Researcher: The site on mouse RNA-binding protein 12B-A (Rbm12b1) is mostly loops, rich in long, charged side chains that are comfortable in water. What can an antibody Fv offer them in its place?

The target sequence is: FYVHLKNLSLNTNKRDLRNLFRDTDLTNDQIKFVYKDERRTRYAFVMFKNQKDYNTALGLHKTVLQYRPVLIDPVSR

The starting Fv is: VH: QVQLVQSGAEVKKPGASVKVSCKGSGYEFTSYYMHWVRQAPGQRLEWIGEINPSSGYTKYNQKFKGRVTLTVDISASTAYMELSSLRSEDTAVYYCARDEGTYKAFDIWGQGTLVTVSS VL: DVVMTQSPLSLPVTPGEPASISCRSSQSLVYSDDNTYLNWYLQKPGQSPQLLIYGVSNRFSGVPDRFSGSGSGTDFTLKISRVEAEDVGVYYCMQGRRYPYTFGQGTKVEIK

This is the structural model for those sequences.
Amino acid sequence: FYVHLKNLSLNTNKRDLRNLFRDTDLTNDQIKFVYKDERRTRYAFVMFKNQKDYNTALGLHKTVLQYRPVLIDPVSR
Amino acid sequence: QVQLVQSGAEVKKPGASVKVSCKGSGYEFTSYYMHWVRQAPGQRLEWIGEINPSSGYTKYNQKFKGRVTLTVDISASTAYMELSSLRSEDTAVYYCARDEGTYKAFDIWGQGTLVTVSS
Amino acid sequence: DVVMTQSPLSLPVTPGEPASISCRSSQSLVYSDDNTYLNWYLQKPGQSPQLLIYGVSNRFSGVPDRFSGSGSGTDFTLKISRVEAEDVGVYYCMQGRRYPYTFGQGTKVEIK
């Protein structure tokens, strides 16, 4: 169960994302920030172990994190 | 209101260095890439490089490799561009510009700093 | 380097009439995220550049709807449906797909 996070602040770290998804069972190895070459993008992928946590995460779509609304889209890959 | 305010005009001799500052205000400084762009008289805009203020990551246009250094002072919300070994063809207006999003679109620009290199 | 070629380089216009500016890139500006990294700026006389259009067709905040962008891959167009006096200046296309990021030569729009 993967979600695609978009519009992240460049200073967002894995701890910030764990706090955003605090109602889920999320660990750092489930979070991957996306780079274009060596340049950090505003994207990340997060894997959830179950449907409940995945649905909880999708419900946080457009939550503001560090002054930017985080876009959260489903991914089937 | 979001602003980028640059340091004043500079006159330099060939072989010298110049350091231009760019102070950001009205936004979270470490949340956005900062870019530097120059425009020589009558010429097109030319990208110099970018810096991620949060990580210190930089990327430079190869044309300037070895002569340009981008830095930030996070506590002052200020970016710096230093250009060394100046030549007369480095005479230009130098801009800082904020990268707003995915497309490398520069949504906020500083007012520009004229650097004149003359012998 | 990706070469950005604008046409025309000079565009005298009568106020109230349409204007159209072409930009071509030497390589595709589409990335694997399906975004197209083509942006447009206006530099008014004596001013810094200002963002008009990002990602081919998205108007930046506060940009009037008489400005529109279109195109795909390597061929792009900026249109002004009815030119106003405040639209004079030099228009630049820019690619953000590949280092170094590059700009077109500029198109000077002026009232004739």

Modeller: Every structure and outcome here is computed rather than measured, with each mutation's effect inferred from a prediction of the interface. H: and L: mark the binder's heavy and light chains, target residues have no prefix, and numbering is sequential along each chain.

At the start, CDR-H1 meets S9, L10, N11, R42 and R68. R39 forms salt bridges with H:E50 and H:D99 and lies against H:Y33 and H:Y57, while the light chain reaches K36.

Researcher: What does H:S31->V do in CDR-H1?

Modeller: The variant underperforms the starting design in silico. Serine hydrogen-bonds to S9 and, through its backbone, to R42. Valine has no hydroxyl, which may matter, but its complex is too uncertain to read contacts from.

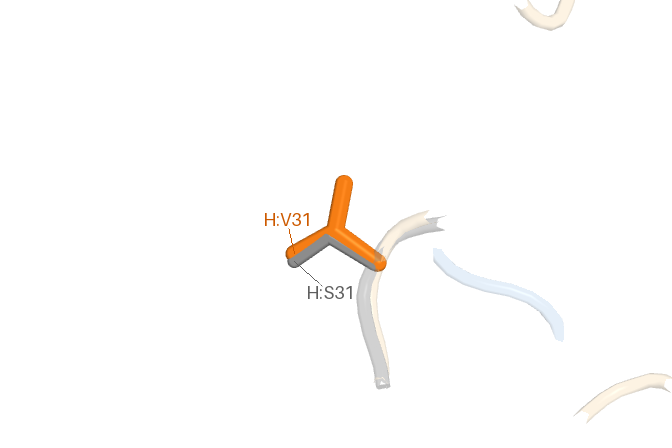
H:S31->V with the old binder laid onto the new pose and no target residue near enough to draw; close-ups show the old side chain gray, the new one orange and target residues blue. Throughout, dashed lines are the polar contacts of just the one model drawn; the text counts only contacts that most of the models share.

Researcher: And the longer side chain of H:S31->M?

Modeller: Predicted affinity is again lower, so the start remains the parent. No reliable binding arrangement emerges. Flexible methionine and branched valine both fall short, which suggests that the trouble is lost polarity near S9.

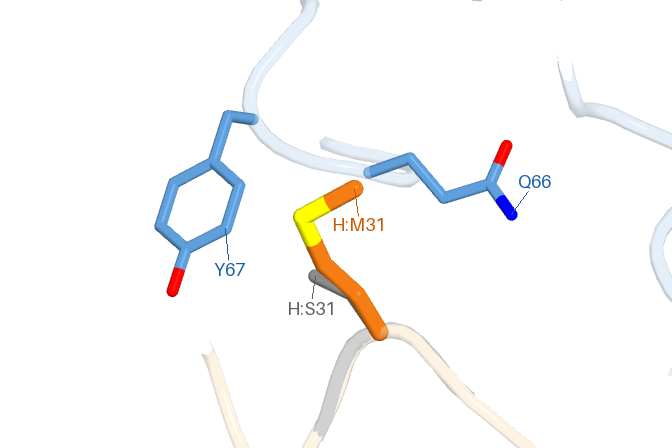
H:S31->M with Q66 and Y67, the old binder superimposed on the new pose.

Researcher: What about H:D99->Q in CDR-H3?

Modeller: It is less likely to bind, by the model. Aspartate pairs with R39, and neutral glutamine cannot form that salt bridge. This is a plausible cause, although the variant cannot be placed with confidence.

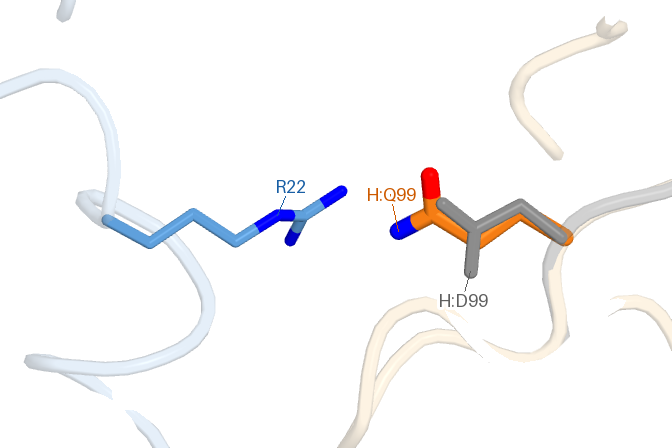
H:D99->Q with R22, the old binder superimposed on the new pose.

Researcher: How does H:S31->D fare?

Modeller: The modelled interaction gets stronger, and this variant becomes the parent. Aspartate keeps serine's hydrogen bonds to S9 and R42, sits against S9, and adds a hydrogen bond to the L10 backbone and salt bridges with R42 and R68. A short carboxylate probably suits this spot because it can accept hydrogen bonds while attracting the arginines. Elsewhere, L:Y37 settles against K36, while H:E50 loses its packing with R39 and H:S54 with N11.

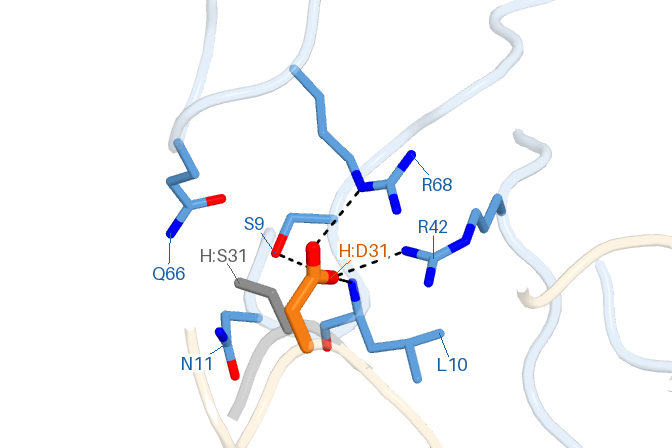
H:S31->D with S9, L10, N11, R42, Q66 and R68.

Researcher: What follows from H:E28->K, a charge reversal in the same loop?

Modeller: It is predicted to destabilize the complex. Glutamate only grazes N11, and lysine only grazes N11 and Y67. The losses lie elsewhere: the hydrogen bond from H:Y32 to R68, and the one from the H:E100 backbone to R42. Extra positive charge near a basic surface may shift how the loops sit.

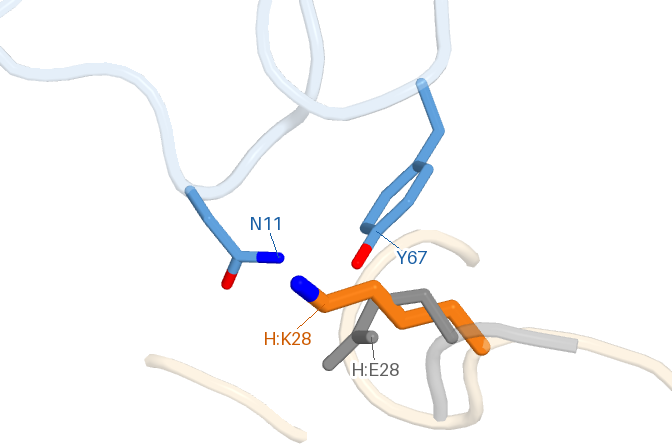
H:E28->K with N11 and Y67.

Researcher: And H:S54->L, in CDR-H2?

Modeller: Predicted affinity is far lower. Serine makes only glancing contact with L10 and N11, and the leucine complex is too uncertain to interpret. There may be little room for a bulky nonpolar group, but the contacts do not explain so large a drop.

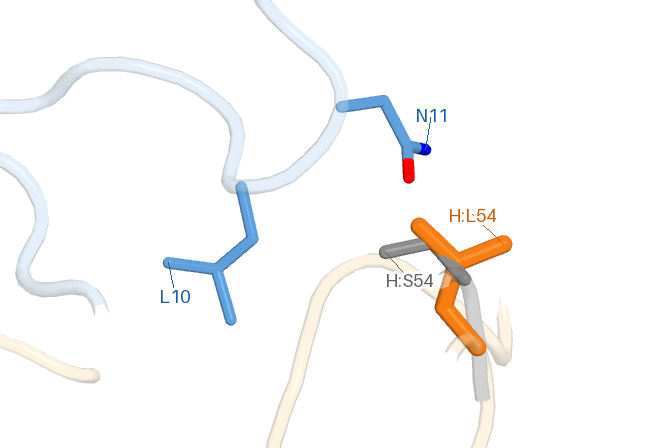
H:S54->L with L10 and N11.

Researcher: What happens with H:E100->Q in CDR-H3?

Modeller: The modelled interaction gets much weaker. The parent's glutamate hydrogen-bonds to R42 through its backbone, which glutamine could also do, yet the variant has no dependable placement. Since the side chains are similar in size, the negative charge may be what matters, through longer-range attraction or an effect on loop shape.

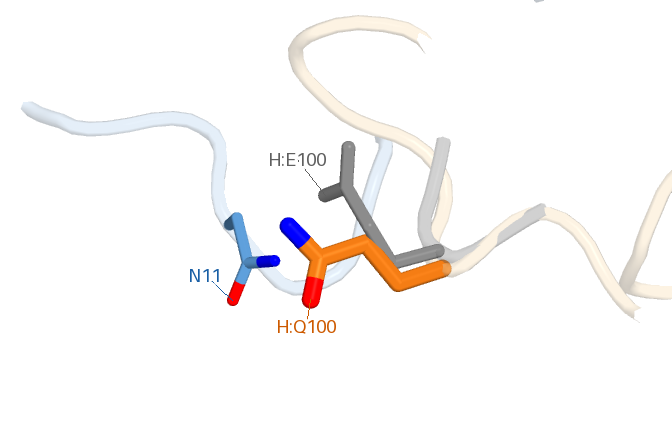
H:E100->Q with N11, the old binder superimposed on the new pose.

Researcher: Further along that loop, what does H:K104->E do?

Modeller: It outperforms the parent in silico and is carried forward. Lysine puts a positive charge close to K36 and R39. Glutamate still rests against R39 and forms salt bridges with both, so the gain probably comes from turning repulsion into attraction. The H:E100 backbone bond to R42 is lost, and L:R97 no longer sits close to the like charge of K36.

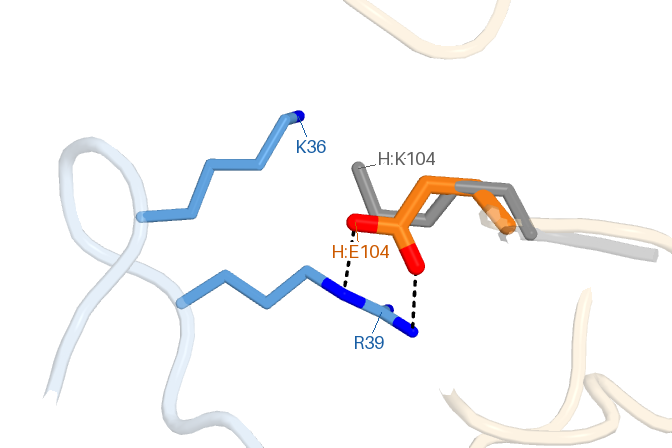
H:K104->E with K36 and R39.

Researcher: In CDR-L3, how does L:R97->N compare?

Modeller: Predicted affinity is essentially unchanged, and the parent stays. Both residues hydrogen-bond to K36 through their backbone, a contact that does not require the arginine side chain.

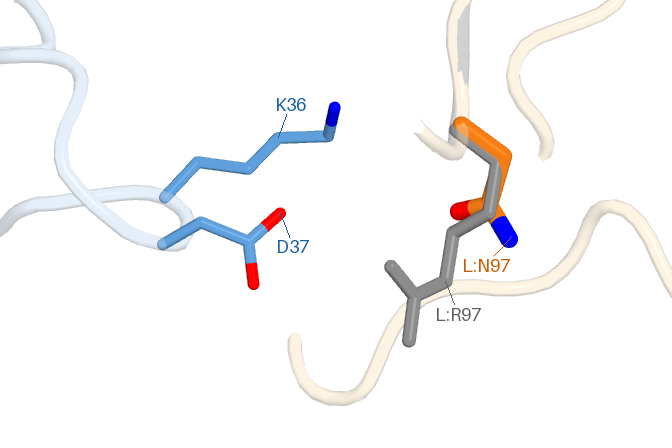
L:R97->N with K36 and D37.

Researcher: What about its neighbour, with L:G96->W?

Modeller: By the model, this variant is less likely to bind. Tryptophan keeps glycine's backbone hydrogen bond to K36 and also presses against that lysine, as H:E104 now does. H:E100 regains its backbone bond to R42. These added contacts do not account for the result. The loop may need glycine's small size or backbone freedom.

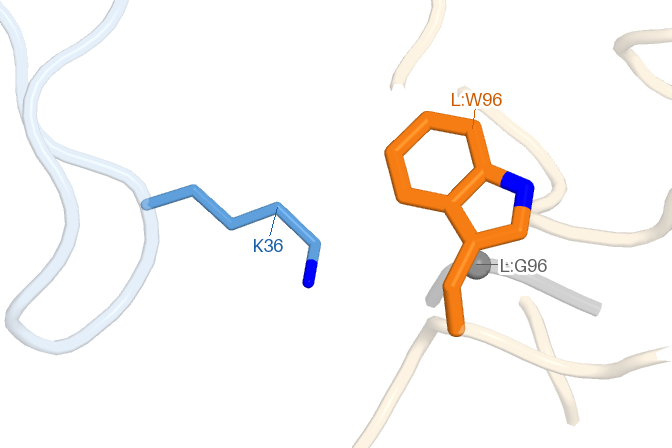
L:G96->W with K36.

Researcher: And the charge reversal L:R97->E?

Modeller: It underperforms in silico. The backbone bond to K36 persists, H:H35 gains a hydrogen bond to R39, H:E50 packs against R39, and L:D34 pairs with R77. Nothing in those contacts explains the decline, but it cautions against adding an acid simply because the target is basic.

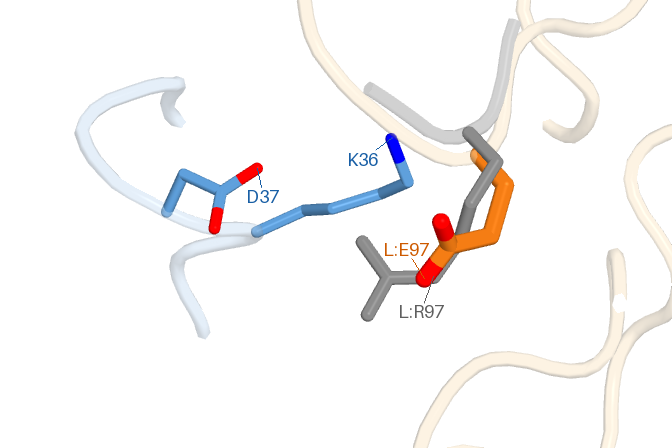
L:R97->E with K36 and D37.

Researcher: What does L:R97->T give?

Modeller: Predicted affinity is slightly higher, making this the new parent. Threonine retains the backbone bond to K36, and L:Y31 in CDR-L1 gains a hydrogen bond to D37. The small benefit may be indirect, with a compact, branched side chain helping to position the adjacent loop.

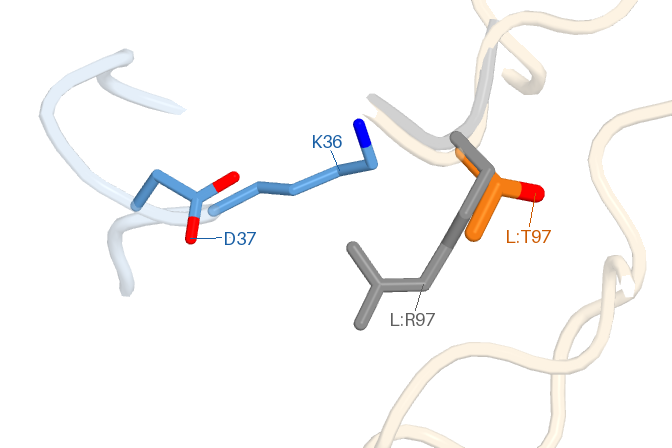
L:R97->T with K36 and D37.

Researcher: From there, what about L:T97->Q?

Modeller: The modelled interaction gets weaker, so threonine stays. Glutamine makes the same backbone bond, and H:E50 gains packing with R39, but the L:Y31 hydrogen bond to D37 and a salt bridge between H:K59 and E38 disappear. Every residue tried here keeps the K36 bond, so their differences probably arise in the surroundings.

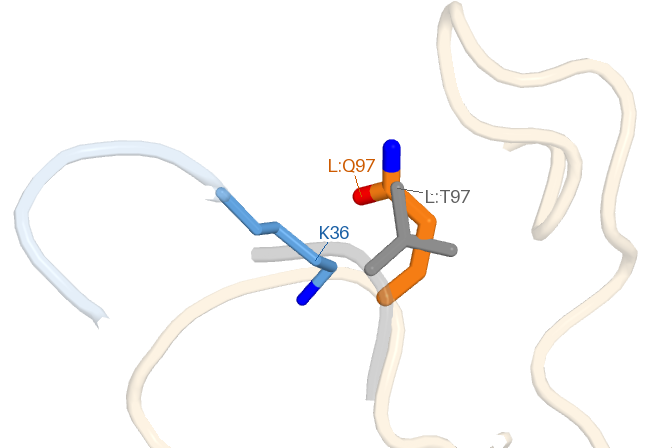
L:T97->Q with K36.

Researcher: Back in CDR-H1, how does H:Y32->K fare?

Modeller: The mutation is predicted to destabilize the complex. Tyrosine hydrogen-bonds to R68, whereas lysine gives up that bond and brings positive charge near R42 and R68. Repulsion is a likely contributor, and the H:K59 salt bridge with E38 is lost as well.

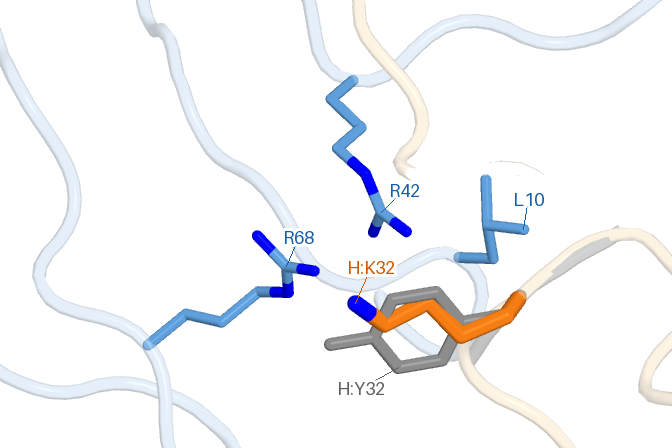
H:Y32->K with L10, R42 and R68.

Researcher: Which variant ranks highest overall?

Modeller: The one combining H:S31->D, H:K104->E and L:R97->T. By the model, it is far more likely to bind than the start, although confidence in its predicted interface is only moderate.

Its sequence is: VH: QVQLVQSGAEVKKPGASVKVSCKGSGYEFTDYYMHWVRQAPGQRLEWIGEINPSSGYTKYNQKFKGRVTLTVDISASTAYMELSSLRSEDTAVYYCARDEGTYEAFDIWGQGTLVTVSS VL: DVVMTQSPLSLPVTPGEPASISCRSSQSLVYSDDNTYLNWYLQKPGQSPQLLIYGVSNRFSGVPDRFSGSGSGTDFTLKISRVEAEDVGVYYCMQGTRYPYTFGQGTKVEIK

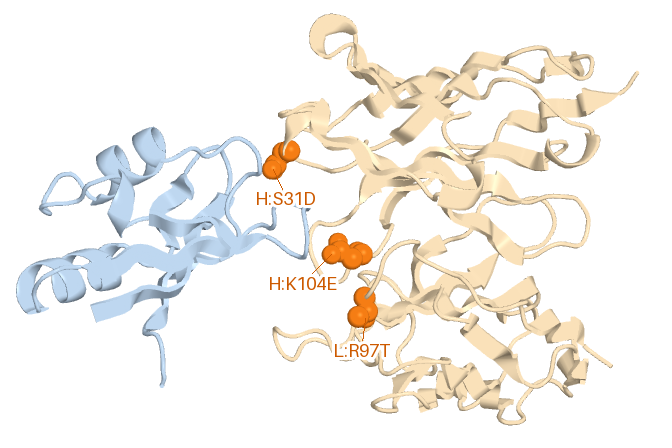
The whole final complex, with the target pale blue, the binder pale orange and the side chains that differ from the start as orange spheres.

Researcher: So what does this target want from a binder?

Modeller: The predictions favor carboxylates placed directly against its basic residues: H:D31 with R42 and R68, H:E50 and H:D99 with R39, and H:E104 with K36 and R39. They also prefer glutamate to glutamine at H:100, even without a salt bridge. Charge matching is local, as the pairing of H:K59 with acidic E38 illustrates.

Tyrosines supply much of the remaining modelled interface. H:Y32 hydrogen-bonds to R68, H:Y33 and H:Y57 lie against R39, and L:Y31 and L:Y37 meet K36, though only H:Y32 is probed by a mutation. CDR-L3 holds K36 through its backbone, with glycine favored over tryptophan at L:96 and threonine narrowly preferred at L:97.

The predictions argue against lysine at H:28, H:32 or H:104, nonpolar replacements at H:31 or H:54, neutralizing the CDR-H3 acids, and glutamate or glutamine at L:97. They favor a new acid where its side chain can reach a positive partner on the target.